The target is a polyketide cyclase / dehydrase and lipid transport protein, and the sequence used may be only one domain of it. Nothing here was measured: both the structures and the verdicts on binding come from computed models of the complex and how favorable their interfaces looked, so whether any of these designs really binds is unknown.

Target sequence: MKDSRIDVVDETFVDAPPAVIRERVGDEAWAQQVWPHVRREVVRDRGVKGIRWAVTGQVSGEMEVWIEPWWDGAIVHHYLRGHRQPGAPRDVATRHTLRWKRAVHGLKDGLEGNSL

Starting binder, a 75-residue minibinder and the first baseline: SVPLSPADREALRRILRSIVEQGFDGTAAGRAALPAEVLRLPERARLAFKQQLRRNRDFGPAGMRRMAEDWLRAN

Predicted structure:
Amino acid sequence: MKDSRIDVVDETFVDAPPAVIRERVGDEAWAQQVWPHVRREVVRDRGVKGIRWAVTGQVSGEMEVWIEPWWDGAIVHHYLRGHRQPGAPRDVATRHTLRWKRAVHGLKDGLEGNSL
Amino acid sequence: SVPLSPADREALRRILRSIVEQGFDGTAAGRAALPAEVLRLPERARLAFKQQLRRNRDFGPAGMRRMAEDWLRAN
């Protein structure tokens, strides 16, 4: 039975240099705002290419932000893979996705000059 | 916005139709192929494509298809 399995995937184009995006997603205050529902331990810091974490809390597994240079900017890949833990909301994957999309779209808008 | 001549519009339409008809391949090879095609566009068409990417909030296959379909419907 696989009803606890979490598999969130997202790709967002950001018209900004990979290094600038990396500085933003590596900021701890930013990350804590995006992912308050898990504890993150860095298992691989890839520099400008991104960060991979082991996660615990509402989800146990692995999480990554991968910054792929693409054309004039970057594709920001994000995944969360693992299992929903006892006591976590049944819709934790949806909640995670909405938090991520809000965060990455805000970062995109700010860096591209689309902010209000 | 960047005005497009009929030739520039047709060049952009061709790429966007390919995305709708053949799909956007999210693999590394497919992601690499699209910039090569875009770089061969006339400058104004290339800039118009970038503006579509800036407005697009989902780079996956479904989001790219929707972006292309929306532009084609309007143009």

### N56L

The first mutant changed N56, in the loop just after the binder's helix 3, to leucine. It was a much poorer predicted binder, so the baseline stayed as it was. N56 had only a marginal contact with the target's K108, and with leucine there the model no longer settled on a reliable placement for the binder. So little contact was at stake that the contacts don't explain the size of the drop. One possible reason is that a nonpolar side chain suits this polar, mostly exposed spot less well than asparagine.

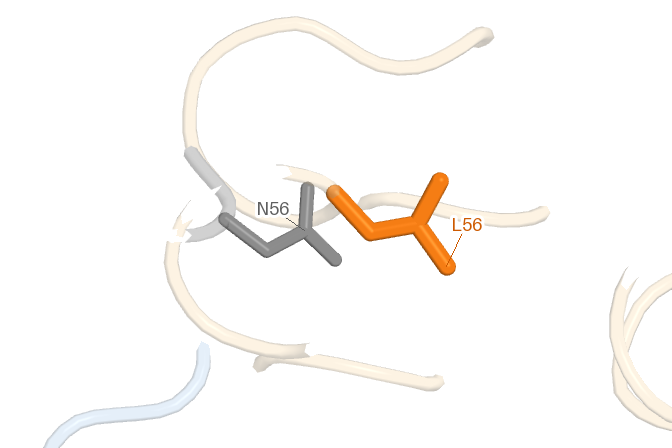
N56L modelled onto the earlier design's pose, with the old side chain in gray and the new one in orange; no target residue (blue) is close enough to be drawn. The close-ups each come from a single predicted structure, whose polar contacts are dashed; some don't hold up in repeat predictions, and the text doesn't count them.

### L53F

This mutant replaced L53, on helix 3, with phenylalanine. Predicted binding was much weaker, and the edit was dropped. In the baseline, L53 sat against three aromatic residues of the target, F13, W70 and W71, while its backbone hydrogen-bonded to K108. With phenylalanine, no dependable pose came back, so there were no new contacts to compare. Phenylalanine is nonpolar too, so polarity is not the issue; its larger size may be, if the space among those rings is already well filled by leucine.

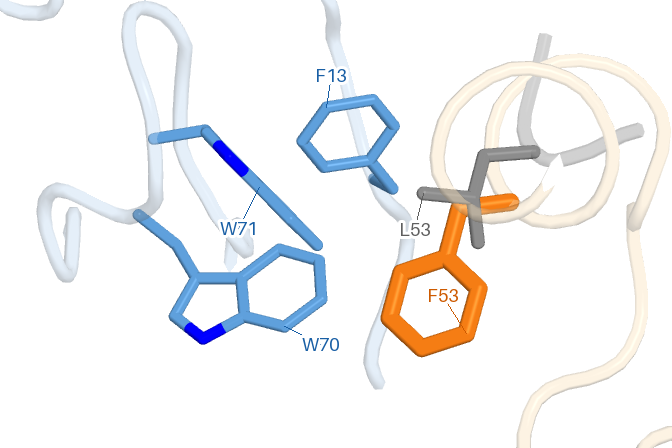
L53F, shown with target residues F13, W70 and W71.

### P3D/K50R/N56Q

Three edits came together here: P3D in the loop near the N-terminus, K50R on helix 3 and N56Q in the loop after it. The predicted effect was strongly negative, and the baseline stood. P3 had no steady contact with the target, and N56 had only its slight one with K108. K50 was the busy one, lying against D15, W71 and D72 and forming salt bridges with both aspartates. The mutant gave no trustworthy pose. Arginine keeps lysine's positive charge, so lost charge at position 50 can't be the explanation, and the three edits can't be told apart from this result.

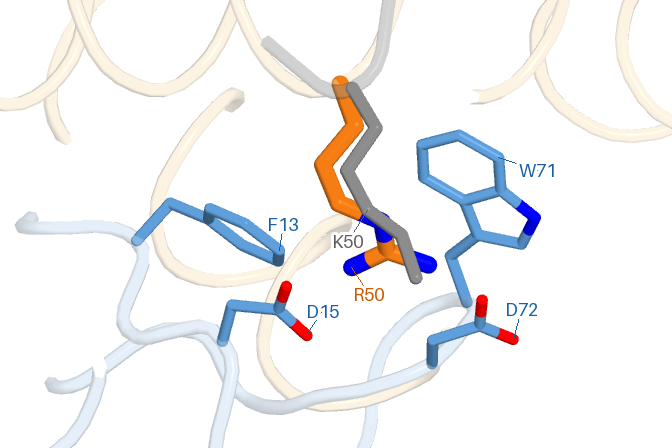
K50R modelled onto the earlier design's pose, with target residues F13, D15, W71 and D72.

### L53V

L53 was edited again, this time to valine, which is smaller. This was also a much poorer predicted binder, and it was not kept. Here the model did return a pose, so the change can be followed. V53 still touched F13 and W71, but its contact with W70 and its backbone hydrogen bond to K108 were gone. Nearby, R54 picked up a salt bridge with E112, while K50 lost its contact with D15 from the target. The likely reason is that valine is too short to fill the space leucine filled, and the extra salt bridge did not make up for it in the prediction.

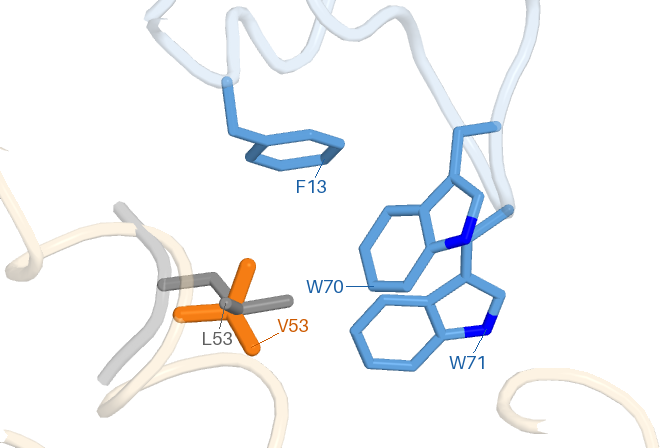
L53V, shown with target residues F13, W70 and W71.

### R46K/L53K/F59V

This mutant combined R46K and L53K on helix 3 with F59V in the loop that follows. Predicted binding was much weaker, and none of the three edits was carried forward. R46 had been lying against W71, and L53 had its usual place among F13, W70 and W71. F59 had the widest reach of all, touching E11, T12, F13, W70 and I75 and sharing a backbone-to-backbone hydrogen bond with E11. With all three changed, the pose was lost. L53K puts a charge among aromatic rings and F59V gives up an aromatic ring, so either could plausibly hurt, but the mutant doesn't show how much each one did.

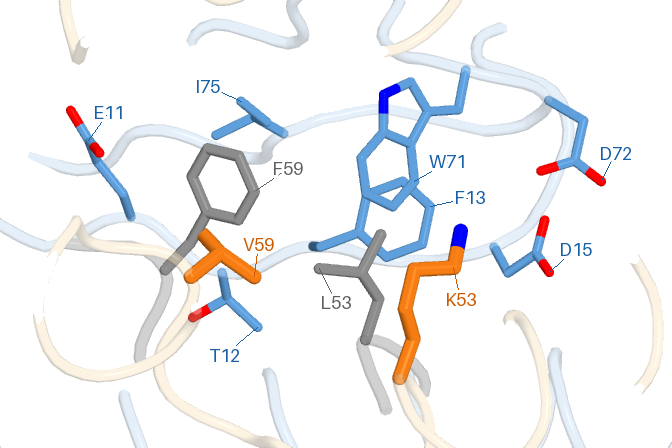
L53K and F59V, shown with target residues E11, T12, F13, D15, W71, D72 and I75.

### V38I

Next came V38I, a single edit on helix 2. It was a better predicted binder and became the new baseline, so I38 was carried forward. Both side chains rested on the target's W71, and the only other change listed was a loss: R31 no longer touched I75. Isoleucine is slightly larger than valine and just as nonpolar, so it may simply cover the tryptophan a little better.

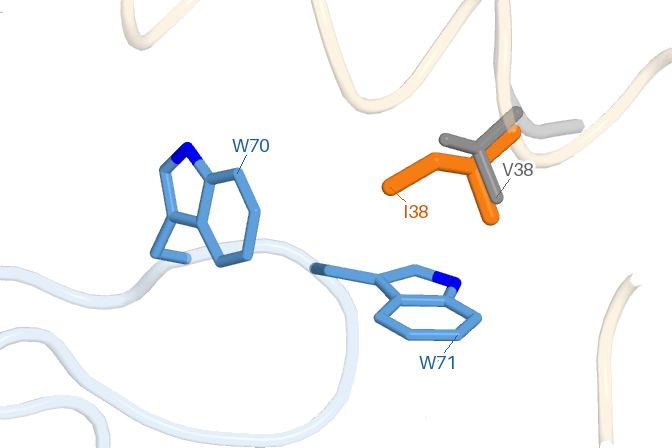
V38I, shown with target residues W70 and W71.

### P35Q

The next mutant changed P35, also on helix 2, to glutamine. The predicted effect was positive, so Q35 joined I38 in the baseline. P35 had lain against W70 and W71. Q35 kept both contacts, and its side chain added a hydrogen bond to the backbone of W71. I38, one helical turn along, now reached W70 as well as W71. The added hydrogen bond is a reasonable explanation, since proline's side chain cannot form one.

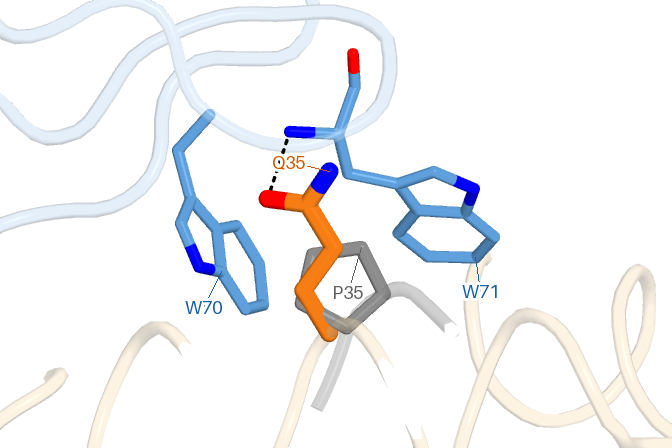
P35Q, shown with target residues W70 and W71.

### S1P/Q35L/R54H

This mutant carried three edits: S1P at the N-terminus, Q35L on helix 2 and R54H on helix 3. It was a better predicted binder than the baseline, and all three were carried forward together. The contacts don't readily explain why. Position 1 had no steady contact before or after. L35 still covered W70 and W71 but gave up the hydrogen bond to W71's backbone. R54 had a salt bridge with D15, a backbone hydrogen bond to K108 and a side-chain hydrogen bond to the backbone of E112. H54 kept its place beside D15 and E112, with a single hydrogen bond, to D15. K50 also lost its packing against D72. On paper that is a net loss of polar contacts, yet the prediction improved, and the credit can't be divided among the three.

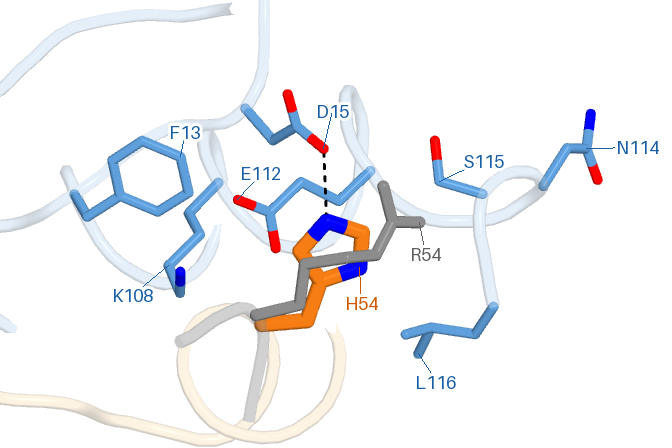
R54H, shown with target residues F13, D15, K108, E112, N114, S115 and L116.

### R57S

R57, in the loop after helix 3, was changed to serine. Predicted binding was weaker, and the baseline kept its arginine. In that baseline, R57 touched H105, hydrogen-bonded to it through its backbone and formed a salt bridge with D109. S57 still touched H105, and its backbone now hydrogen-bonded to T12 and K101 instead. The binder's D58 also moved away from the target's D10, easing a clash of like charges. Even so, the mutant lost ground, most likely because serine has no charge to pair with D109.

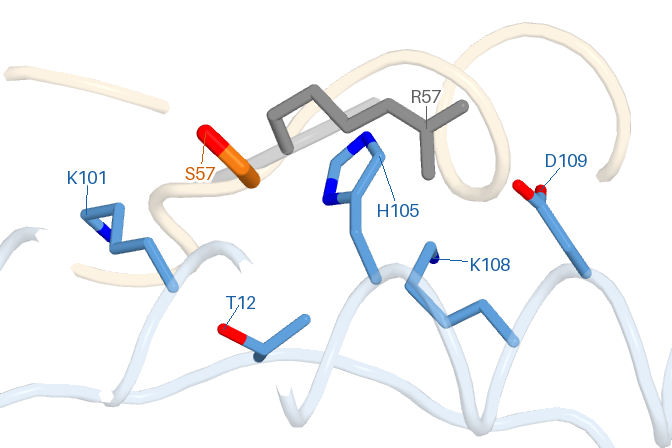
R57S, shown with target residues T12, K101, H105, K108 and D109.

### L53F on the newer baseline

L53F was tried a second time, now alongside P1, L35, I38 and H54. It was again a poorer predicted binder, though by less than before, and L53 stayed. This time there was a pose to inspect, and F53 kept everything leucine had: F13, W70, W71 and the backbone hydrogen bond to K108. Elsewhere, R31 gained a contact with I75 and F59 lost one with T12. The contact list therefore doesn't account for the drop. Together with the valine result, it fits the idea that leucine's size is close to what this spot holds best.

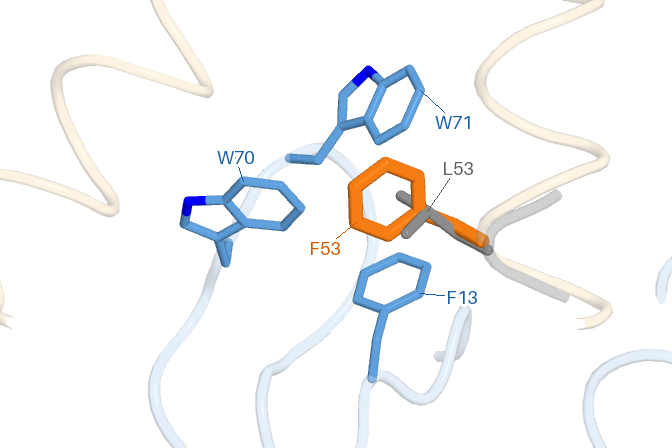
L53F on the newer baseline, shown with target residues F13, W70 and W71.

### H54L

This single edit on helix 3 swapped H54 for leucine. The result was a much poorer predicted binder, so H54 remained. The histidine had been hydrogen-bonded to D15 and lay against both D15 and E112. With leucine, the model had no settled pose to offer. The likely reason is polarity: leucine can't hydrogen-bond, and its neighbors here are two acidic residues.

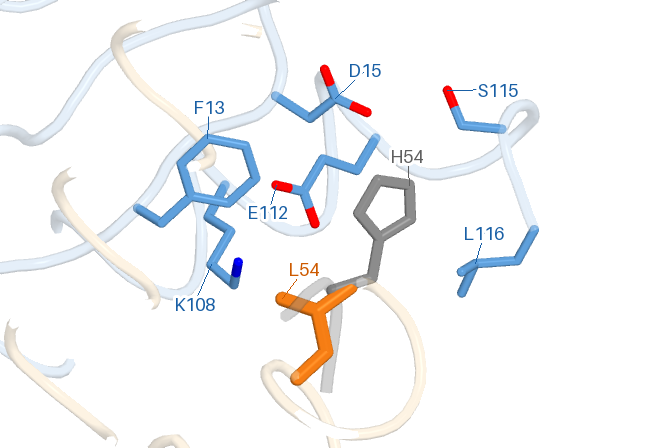
H54L modelled onto the earlier design's pose, with target residues F13, D15, K108, E112, S115 and L116.

### L39I

L39, on helix 2 beside I38, was changed to isoleucine. Predicted binding was essentially unchanged, and the baseline was kept. L39 had only grazed W71, and I39 had no steady contact with the target at all. The two side chains are equally nonpolar and the same size, and with so little contact to lose, a flat result makes sense.

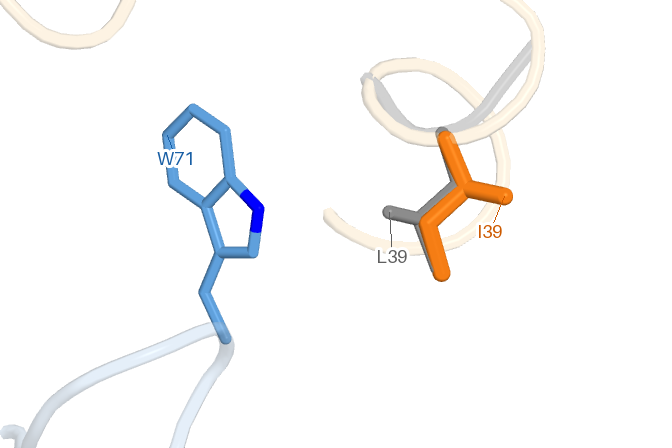
L39I, shown with target residue W71.

### L35E/I38E/H54Q

Here two helix 2 positions became glutamate, L35E and I38E, and H54Q was added on helix 3. Predicted binding was sharply reduced, and nothing was carried forward. L35 and I38 had both been lying against W70 and W71, while H54 was hydrogen-bonded to D15. The mutant gave no dependable pose. Two negative charges in place of nonpolar side chains against a pair of tryptophans is a plausible cause, but H54Q came along with them, so its share is unknown.

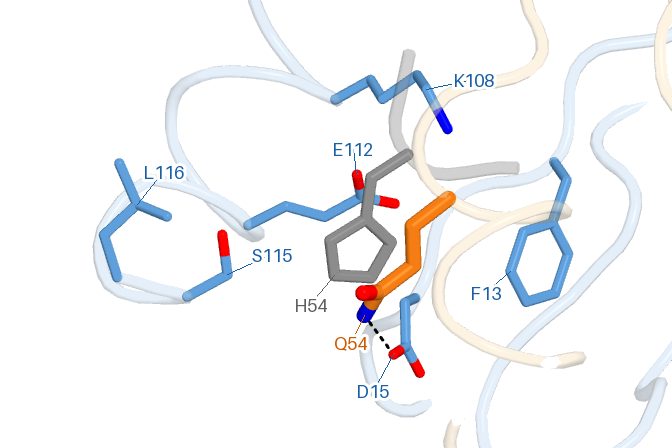
H54Q, shown with target residues F13, D15, K108, E112, S115 and L116.

### R31H

R31, on helix 2, was changed to histidine. Predicted binding was about the same, so the baseline kept its arginine. R31 had formed a salt bridge with E68, lain against it and hydrogen-bonded through its backbone to W70. H31 kept the backbone bond, replaced the salt bridge with a hydrogen bond to E68 and added a contact with I75. Both side chains can make a polar contact with the glutamate, which may be why the swap cost nothing.

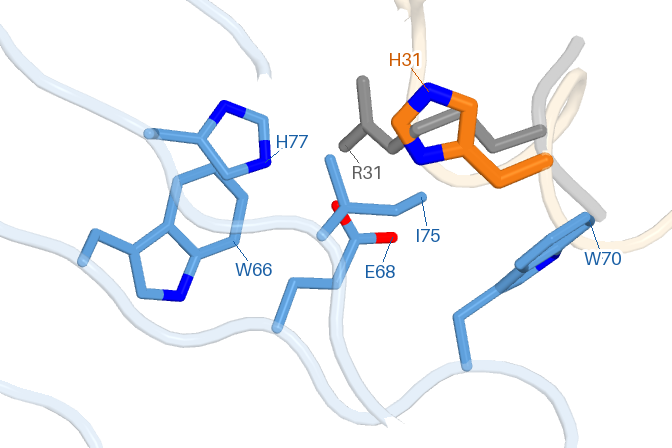
R31H, shown with target residues W66, E68, W70, I75 and H77.

### I38V/Q51E/H54R

This mutant put the starting residues back at two positions, I38V and H54R, and added Q51E on helix 3. It was a much poorer predicted binder, and the baseline stood. I38 had covered W70 and W71, H54 had been bonded to D15, and Q51 had only brushed L116. No reliable pose came back. V38 and R54 had both been present in the starting design, which did have a settled pose, but P35 was beside them then, not L35. The loss therefore can't be pinned on E51 or on either reversal.

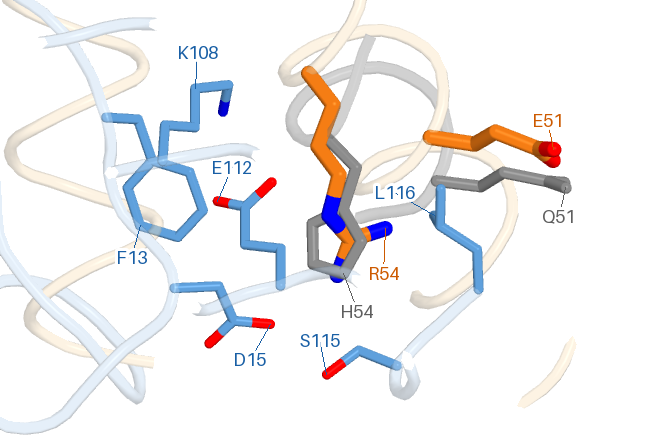
H54R and Q51E modelled onto the earlier design's pose, with target residues F13, D15, K108, E112, S115 and L116.

### R31H/I38V/F59R

The next mutant joined R31H and I38V on helix 2 with F59R in the loop after helix 3. The predicted effect was strongly negative, and none of the edits was kept. F59 had been touching E11, T12, F13, W70 and I75, as well as sharing its backbone hydrogen bond with E11. The pose was lost here too. R31H had made no difference by itself, which leaves I38V, F59R or the combination. Trading an aromatic ring for a charged chain among F13, W70 and I75 is a reasonable suspect, though F59R was never tried alone.

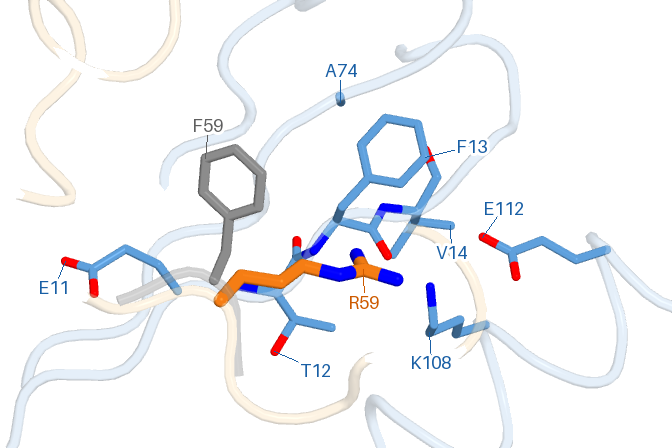
F59R modelled onto the earlier design's pose, with target residues E11, T12, F13, V14, A74, K108 and E112.

### The final design

The best design overall was the S1P/Q35L/R54H mutant, built on V38I and P35Q. Compared with the start it carries S1P, P35L, V38I and R54H, and it is a far better predicted binder, with a confidently modelled interface.

Final binder sequence: PVPLSPADREALRRILRSIVEQGFDGTAAGRAALLAEILRLPERARLAFKQQLHRNRDFGPAGMRRMAEDWLRAN

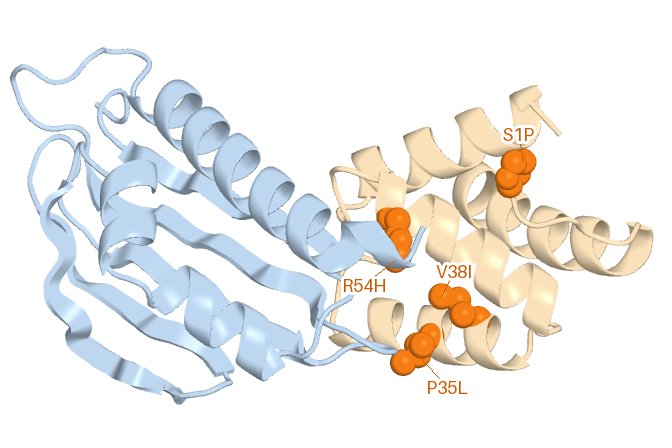
The whole final complex, target in pale blue and binder in pale orange, with the side chains that differ from the start shown as orange spheres.

### What this target wants from a binder

The predictions favor a nonpolar surface laid against W70 and W71, ringed by side chains that can answer the target's acidic residues.

On the nonpolar side, L34, L35, I38 and L53 do most of the covering. Position 53 is the best tested: leucine beat both the smaller valine and the larger phenylalanine, so size seems to matter there as well as greasiness. At 38, isoleucine beat valine in a direct comparison. At 35, glutamine improved on proline and leucine was part of a further gain, so the spot tolerates some polarity, but glutamate there was part of a mutant that failed. F59 reaches the most target residues. Both mutants that replaced it did badly, though always with other edits, so keeping the aromatic ring is the cautious choice.

Around that surface, R31 faces E68, K50 faces D15 and D72, H54 faces D15 and E112, and R57 faces D109. Position 31 accepts arginine or histidine equally well. Position 57 favors arginine over serine. Position 54 needs a polar side chain, since leucine alone undid the predicted pose; histidine came in with a gain, but whether it beats arginine was never isolated. K50 has the right charge for its neighbors, and the one test of arginine there was tangled up with other edits.

What to avoid, then, is a nonpolar side chain beside D15 and E112, the wrong size at position 53 and, more tentatively, negative charge against the tryptophans. Edits at the margins deserve care as well: L39I changed nothing, but N56L was costly despite touching almost nothing, so a lack of contact is no guarantee that a position is free to change.